# Mutating a nanobody against a bacterial DUF1874 domain-containing protein

The target is a bacterial DUF1874 domain-containing protein.

Target sequence: MEKSLPIAILNGAIITAEGEYSCRTISLEEAKQLVRSASNIISAVGHQATAEILTDLLETEVTLNRIDFQQETGQQALVFKLNSRPPEGVVLSRKEIEELGYQFQLLSKHL

Starting nanobody (numbered sequentially along the chain, as is the target): EVQLVESGGGVVQPGGSLRLSCVASRITVGDNQMAWYRQTPGNQRDWLATIRSDESINYADSVKGRFTVSRDNAKNTVYLQMNSLRPEDTALYYCRDSDGNYWGQGTLVTVSS

All structures and binding effects described here were predicted by computation, and none was measured in a lab.

## T50I

The first design mutated T50 in the nanobody's CDR2, which hydrogen-bonded to the target's E61. Compared with the starting template, the binder carrying T50I showed a predicted gain in affinity.

I50 rested against E61 instead, while the binder's Q33 reached target L64 and its R52 picked up target A51, including a backbone hydrogen bond. Binder D54 no longer sat near the like charge of target E52, though binder S56 lost its hydrogen bond to that residue. Since E61 had other polar partners, the threonine hydroxyl was probably expendable, and isoleucine may have seated the loop better. This design became the template.

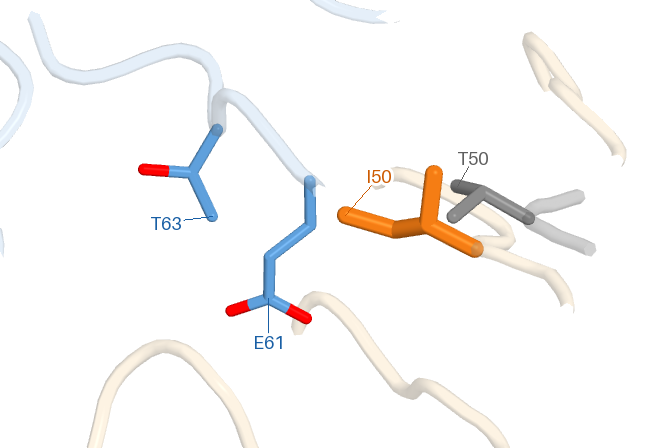
T50I beside target E61 and T63, with the old side chain in gray, the new one in orange and target residues in blue. These views use one predicted model apiece and draw its polar contacts as dashes; only those that persist from model to model count as bonds in the text.

## S98G

S98, in CDR3, also hydrogen-bonded to target E61. Replacing it with glycine made predicted binding much worse.

The model could not place this variant reliably. Glycine has no hydroxyl to offer the carboxylate and makes a loop more flexible, and either effect could have contributed. The template kept S98.

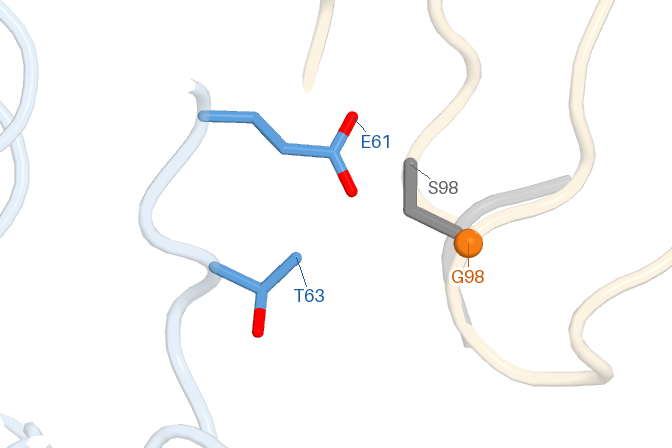
S98G overlaid on the template's pose, near target E61 and T63.

## S56Y

The next design tried tyrosine at CDR2 position 56, where serine lay against Q48 and E52 on a target helix. Binding dropped sharply, per the model.

The nanobody docked in a different pose, with Y56 against target R36. The ring probably did not fit the space serine had occupied, and the mutation was discarded.

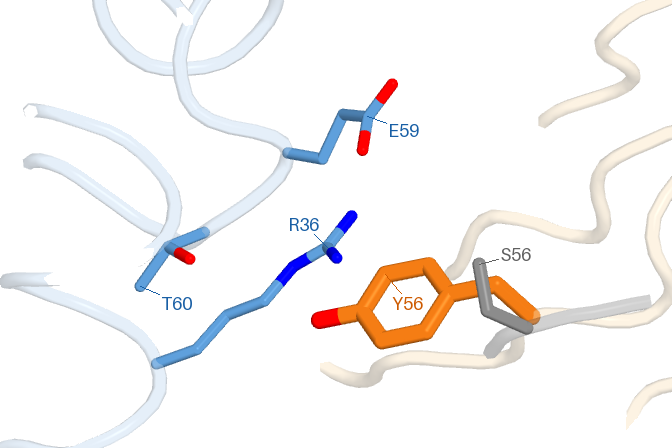
S56Y with target R36, E59 and T60, the old binder superimposed on the variant's pose.

## Q33R

Q33, in CDR1, touched target T63 and L64 and hydrogen-bonded to the L64 backbone. With Q33R in place, predicted binding was far weaker than for the template.

No dependable pose emerged. Arginine can look attractive against an acidic target, but this position faced uncharged loop residues, which the shorter, neutral glutamine likely fitted better. Q33 stayed.

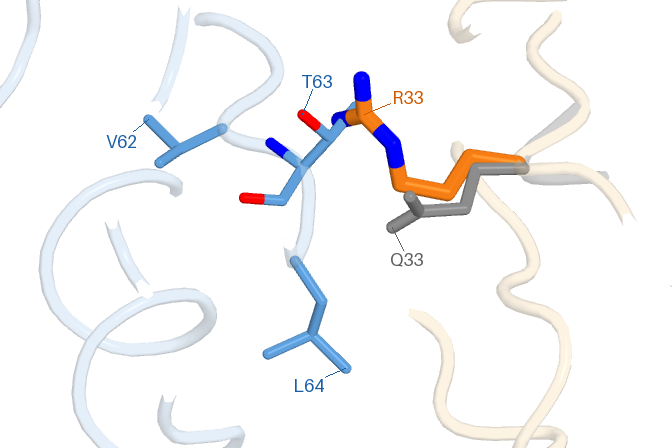
Q33R overlaid on the template's pose, beside target V62, T63 and L64.

## S56G and I57Y

This design changed two CDR2 neighbors: S56, which contacted target Q48 and E52, and I57, which only grazed E52. The predicted outcome for target engagement was a large loss.

The binding mode was too uncertain to read contacts from. Removing the serine side chain and adding a ring next door were both possible causes, and neither mutation was kept.

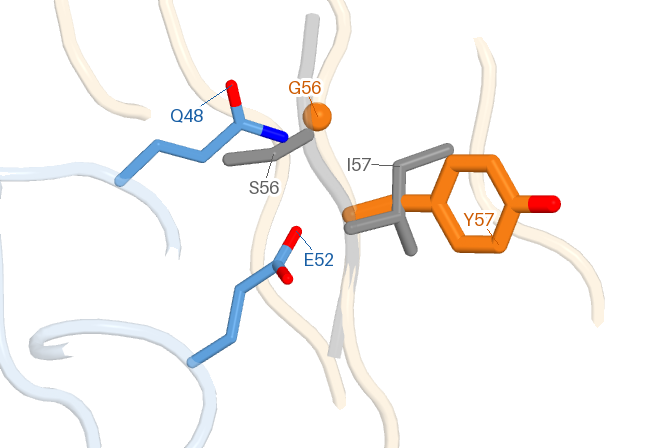
S56G and I57Y overlaid on the template's pose, with target Q48 and E52.

## D54Y and S98G

Here D54Y in CDR2 was combined with S98G in CDR3. D54 had leaned on target Q48 and L64, and S98 had hydrogen-bonded to target E61. Relative to the template, the double mutant showed a predicted loss of affinity.

Y54 touched the same residues as the aspartate, while G98 merely brushed target E61 and T63. Binder S56 regained its bond to target E52, but binder R52 lost its hold on target A51 and L64. The setback was smaller than with S98G alone, so tyrosine may have partly compensated, although it was never tested by itself. The template stood.

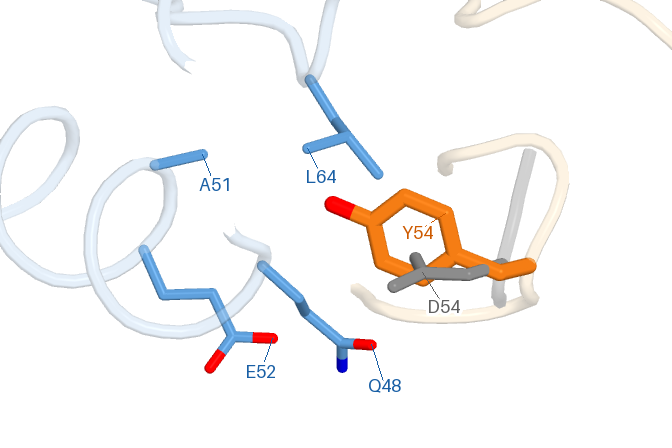
D54Y among target Q48, A51, E52 and L64.

## N32D and D54E

N32, in CDR1, made no persistent contact with the target, whereas D54 in CDR2 touched target Q48 and L64. When N32D and D54E went in together, modelled binding improved.

Neither new side chain held a lasting contact. Binder S56 hydrogen-bonded to target E52 in place of simply resting on it, binder R96 settled against target E61, and binder R52 let go of target L64. The benefit may have been an indirect adjustment of the loops, and it could not be assigned to either mutation. Both were carried into the new template.

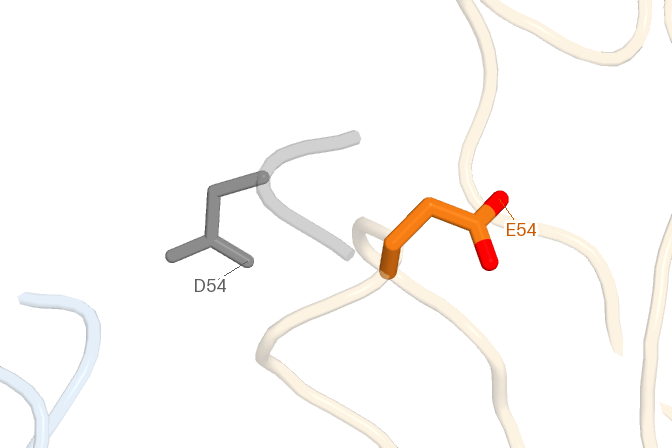
D54E with the old binder superimposed on the variant's pose and no target residue close enough to draw.

## E55Y and S56Y

Two tyrosines were tried in CDR2. Binder E55 had only skimmed target Q48 and E52, while S56 lay against Q48 and hydrogen-bonded to E52. Binding fell steeply, per the model.

The complex had no trustworthy pose. S56Y had already been very damaging on an earlier template, so crowding at position 56 could have explained this without any contribution from E55Y. Both were dropped.

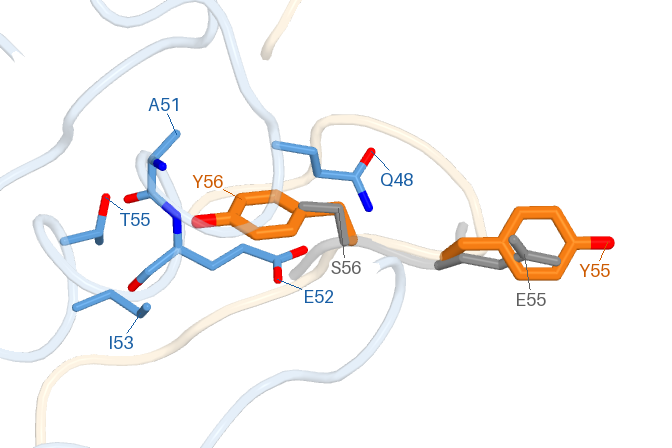
E55Y and S56Y overlaid on the template's pose, with target Q48, A51, E52, I53 and T55.

## S53G and S56A

This design trimmed two CDR2 serines: S53, at the fringe of target Q48, and S56, which contacted Q48 and bonded to target E52. With S53G and S56A in place, predicted binding was much weaker than the template's.

The model did not settle on a docking arrangement. Alanine is close to serine in size but lacks the hydroxyl, so being small may not have been enough at position 56. Glycine at 53 could also have loosened the loop. Both serines were retained.

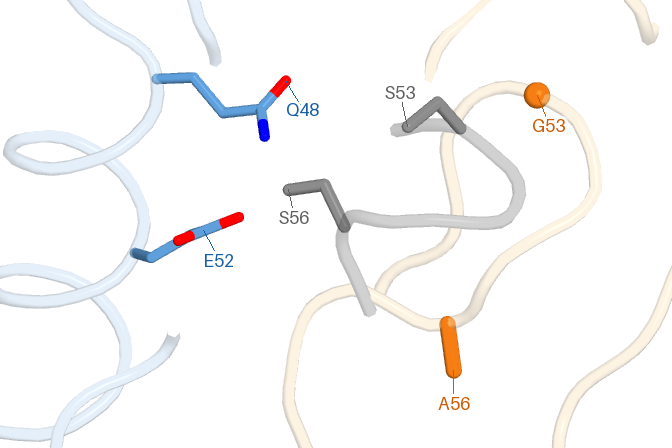
S53G and S56A overlaid on the template's pose, near target Q48 and E52.

## S56F and N58K

S56F was paired with N58K, also in CDR2. Alongside the serine's contacts with target Q48 and E52, N58 hydrogen-bonded to the E52 backbone and lay against E52 and target T55. The computed outcome was a major loss of binding.

No reliable pose was found. Phenylalanine probably crowded the helix much as tyrosine had, and lysine may have been too long to reproduce asparagine's backbone bond, despite the acidic residues nearby. The template was unchanged.

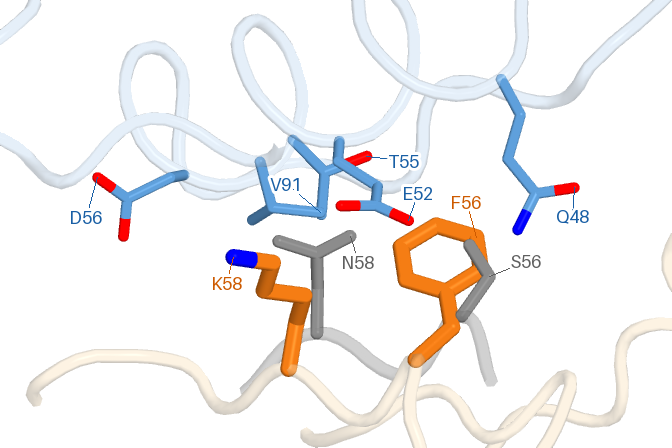
S56F and N58K with target Q48, E52, T55, D56 and V91.

## I57K and G100R

Neither I57 in CDR2 nor G100 in CDR3 was in regular contact with the target in this template. Compared with it, the binder carrying I57K and G100R showed a predicted gain in affinity.

K57 and R100 also stayed clear of the target, so the contacts did not explain the result. Extra positive charge might have favored this acidic surface at longer range, but that was only an inference, and neither mutation was tested alone. The pair was adopted as the template.

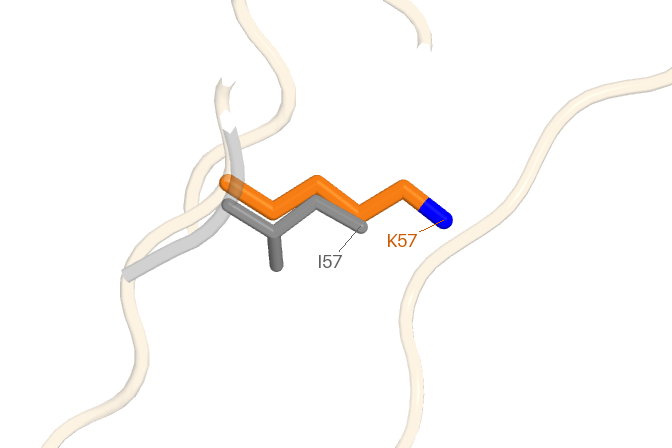
I57K, with no target residue near enough to be drawn.

## S56G

This time S56G was made by itself, removing the side chain that touched target Q48 and hydrogen-bonded to target E52. Predicted binding worsened greatly.

G56 kept no stable contact with the target. With bulk ruled out here, the position seemed to need serine's particular combination of small size, a hydroxyl and a backbone less flexible than glycine's. S56 stayed.

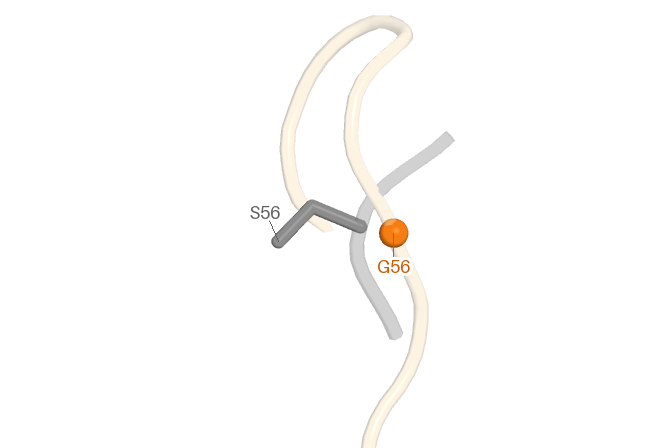
S56G with the old binder superimposed on the variant's pose and no target residue within drawing range.

## I50R and N58S

In CDR2, I50 now made only light contact with target T55, E61, V62 and T63, while N58 bonded to the target's E52 backbone and touched E52 and T55. With I50R and N58S, binding dropped heavily, per the model.

The pose shifted: R50 lay against target E52 and T55, and S58 only grazed target D56. Binder Q33 left target T63 and L64 and hydrogen-bonded to E61 instead. A long, charged residue where threonine and isoleucine had fitted may have displaced the nanobody, as might the loss of the asparagine's bond. Neither was kept.

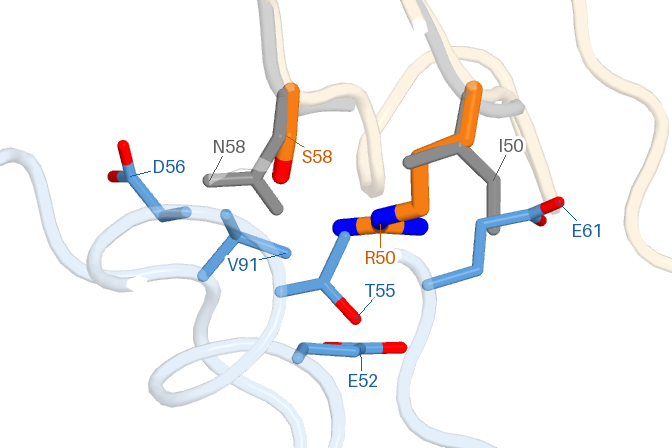
I50R and N58S with target E52, T55, D56, E61 and V91, the old binder superimposed on the variant's pose.

## R96P and S98D

Both of these CDR3 residues held target E61, R96 through a salt bridge and S98 through a hydrogen bond. With R96P and S98D in place, binding was predicted to be far weaker than for the template.

The variant could not be docked with any certainty. Proline removed the positive partner and may have distorted the backbone, while aspartate would have put a like charge beside E61. Either could have been enough, and both were rejected.

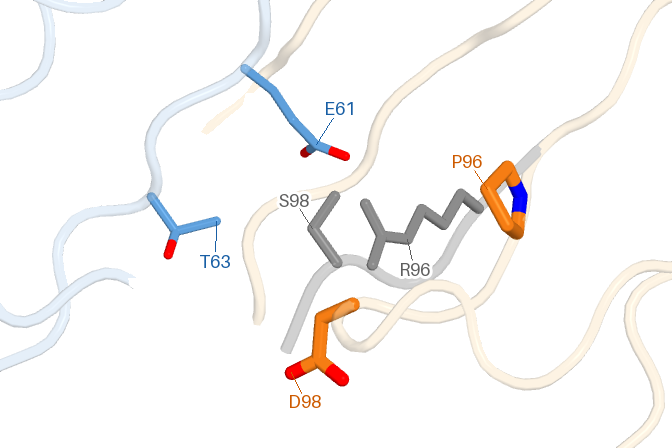
R96P and S98D overlaid on the template's pose, beside target E61 and T63.

## R52L

The binder's R52, in CDR2, hydrogen-bonded to target T55 and to the backbones of target A51 and V62, and it lay along A51 and E52. The predicted effect of R52L on engagement was a severe loss.

There was no convincing pose. Arginine had linked the target's helix to the following loop, and leucine's side chain could make none of those hydrogen bonds, which likely explained the result. R52 was kept.

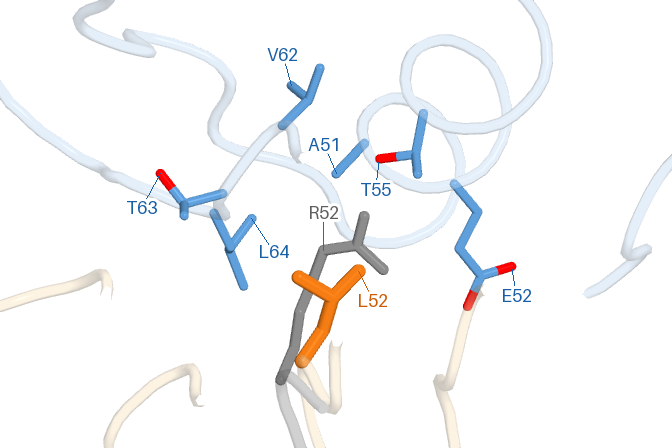
R52L among target A51, E52, T55, V62, T63 and L64.

## S53Y and N101L

S53 in CDR2 had only marginal contact with target Q48, and N101 in CDR3 had no sustained contact at all. Against the template, the binder carrying S53Y and N101L showed a large predicted loss of affinity.

Y53 reached target L64 and the pose moved, while L101 stayed off the target. The ring may have pushed CDR2 out of position, though the leucine could not be cleared of blame. The design was set aside.

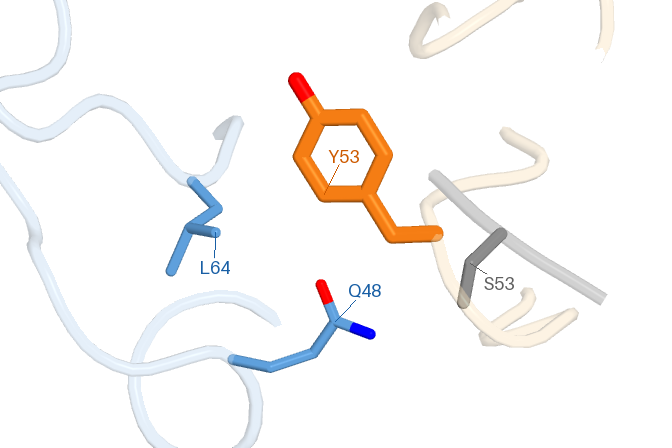
S53Y with target Q48 and L64.

## N101D

This design changed only N101, the CDR3 residue lying outside the interface, to aspartate. Modelled binding held at about the template's level.

D101 formed no lasting contact either, which probably explained why a similarly sized, charged residue was tolerated. The template kept its asparagine.

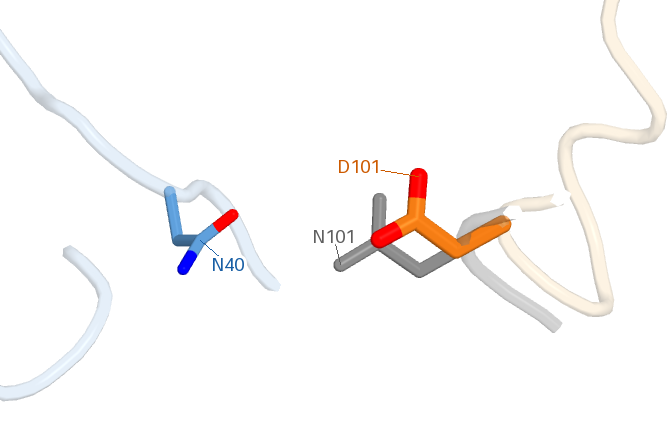
N101D with target N40.

## R52T and S98G

R52T in CDR2 was combined with S98G in CDR3. The arginine had bonded to target A51, T55 and V62, and the serine to target E61. Binding fell a long way, per the model.

The pose was left unresolved. Threonine was probably too short to span arginine's partners, but S98G had been very harmful by itself, so their shares could not be separated. Neither went forward.

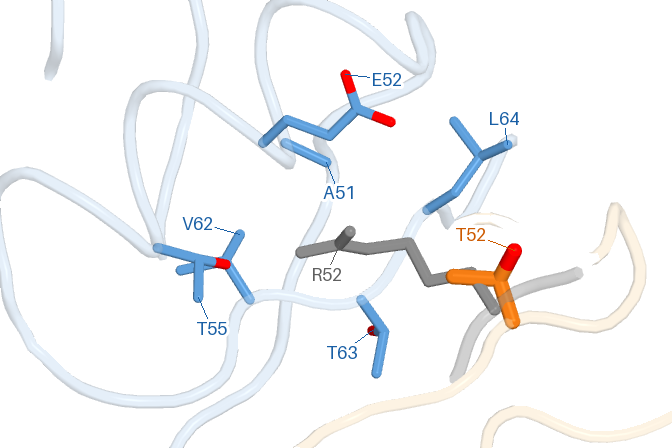
R52T overlaid on the template's pose, with target A51, E52, T55, V62, T63 and L64.

## R52K

R52K preserved the positive charge of the CDR2 arginine that bonded to target T55 and the A51 and V62 backbones. With lysine in place, predicted binding was far weaker than for the template.

Again the model gave no firm placement. Charge alone was evidently insufficient: arginine's broad guanidinium group can donate hydrogen bonds in several directions, a geometry that lysine's compact amine probably could not match. R52 remained.

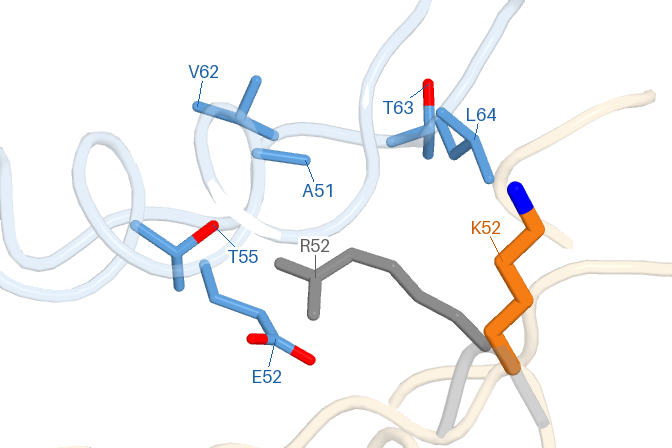
R52K overlaid on the template's pose, with target A51, E52, T55, V62, T63 and L64.

## The overall best design

The best design was the template carrying N32D, T50I, D54E, I57K and G100R. It was predicted to bind far better than the starting nanobody, and its interface was modelled with confidence.

Final sequence: EVQLVESGGGVVQPGGSLRLSCVASRITVGDDQMAWYRQTPGNQRDWLAIIRSEESKNYADSVKGRFTVSRDNAKNTVYLQMNSLRPEDTALYYCRDSDRNYWGQGTLVTVSS

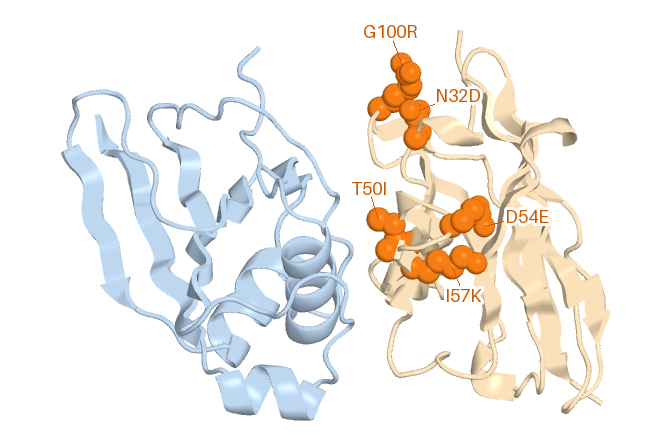
The whole final complex, with the target in pale blue, the binder in pale orange and side chains that differ from the start as orange spheres.

## What this target wants from a binder

The predictions favored precise polar contacts along the target's Q48 to T55 helix and the loop after it. On the binder, that meant arginine at 52 to bridge helix and loop, serine at 56 against target Q48 and E52, and glutamine at 33 for the target's L64 backbone. Asparagine at 58 bonded to the target's E52 backbone, although it was only ever mutated alongside another residue. Target E61 was held by binder Y37, R96 and S98, favoring hydrogen-bond donors and a positive charge around it, while isoleucine did better than threonine at nearby position 50.

The framework contributed too, though it was never mutated. Binder W47 covered target T55 and E59 to E61, and binder Q44 hydrogen-bonded to the backbone of target R36. Salt bridges joined binder D46 to target R36, binder D61 to target R94, and binder K64 to target D56.

The predictions argued against rings or glycine at 56, replacing R52 even with lysine, stripping E61 of its CDR3 partners, and putting arginine at 33. They favored leaving that hydrogen-bond network intact and making changes around it, with a compact hydrophobic residue at 50 and, less certainly, charged residues at the peripheral positions 32, 54, 57 and 100, which helped as pairs.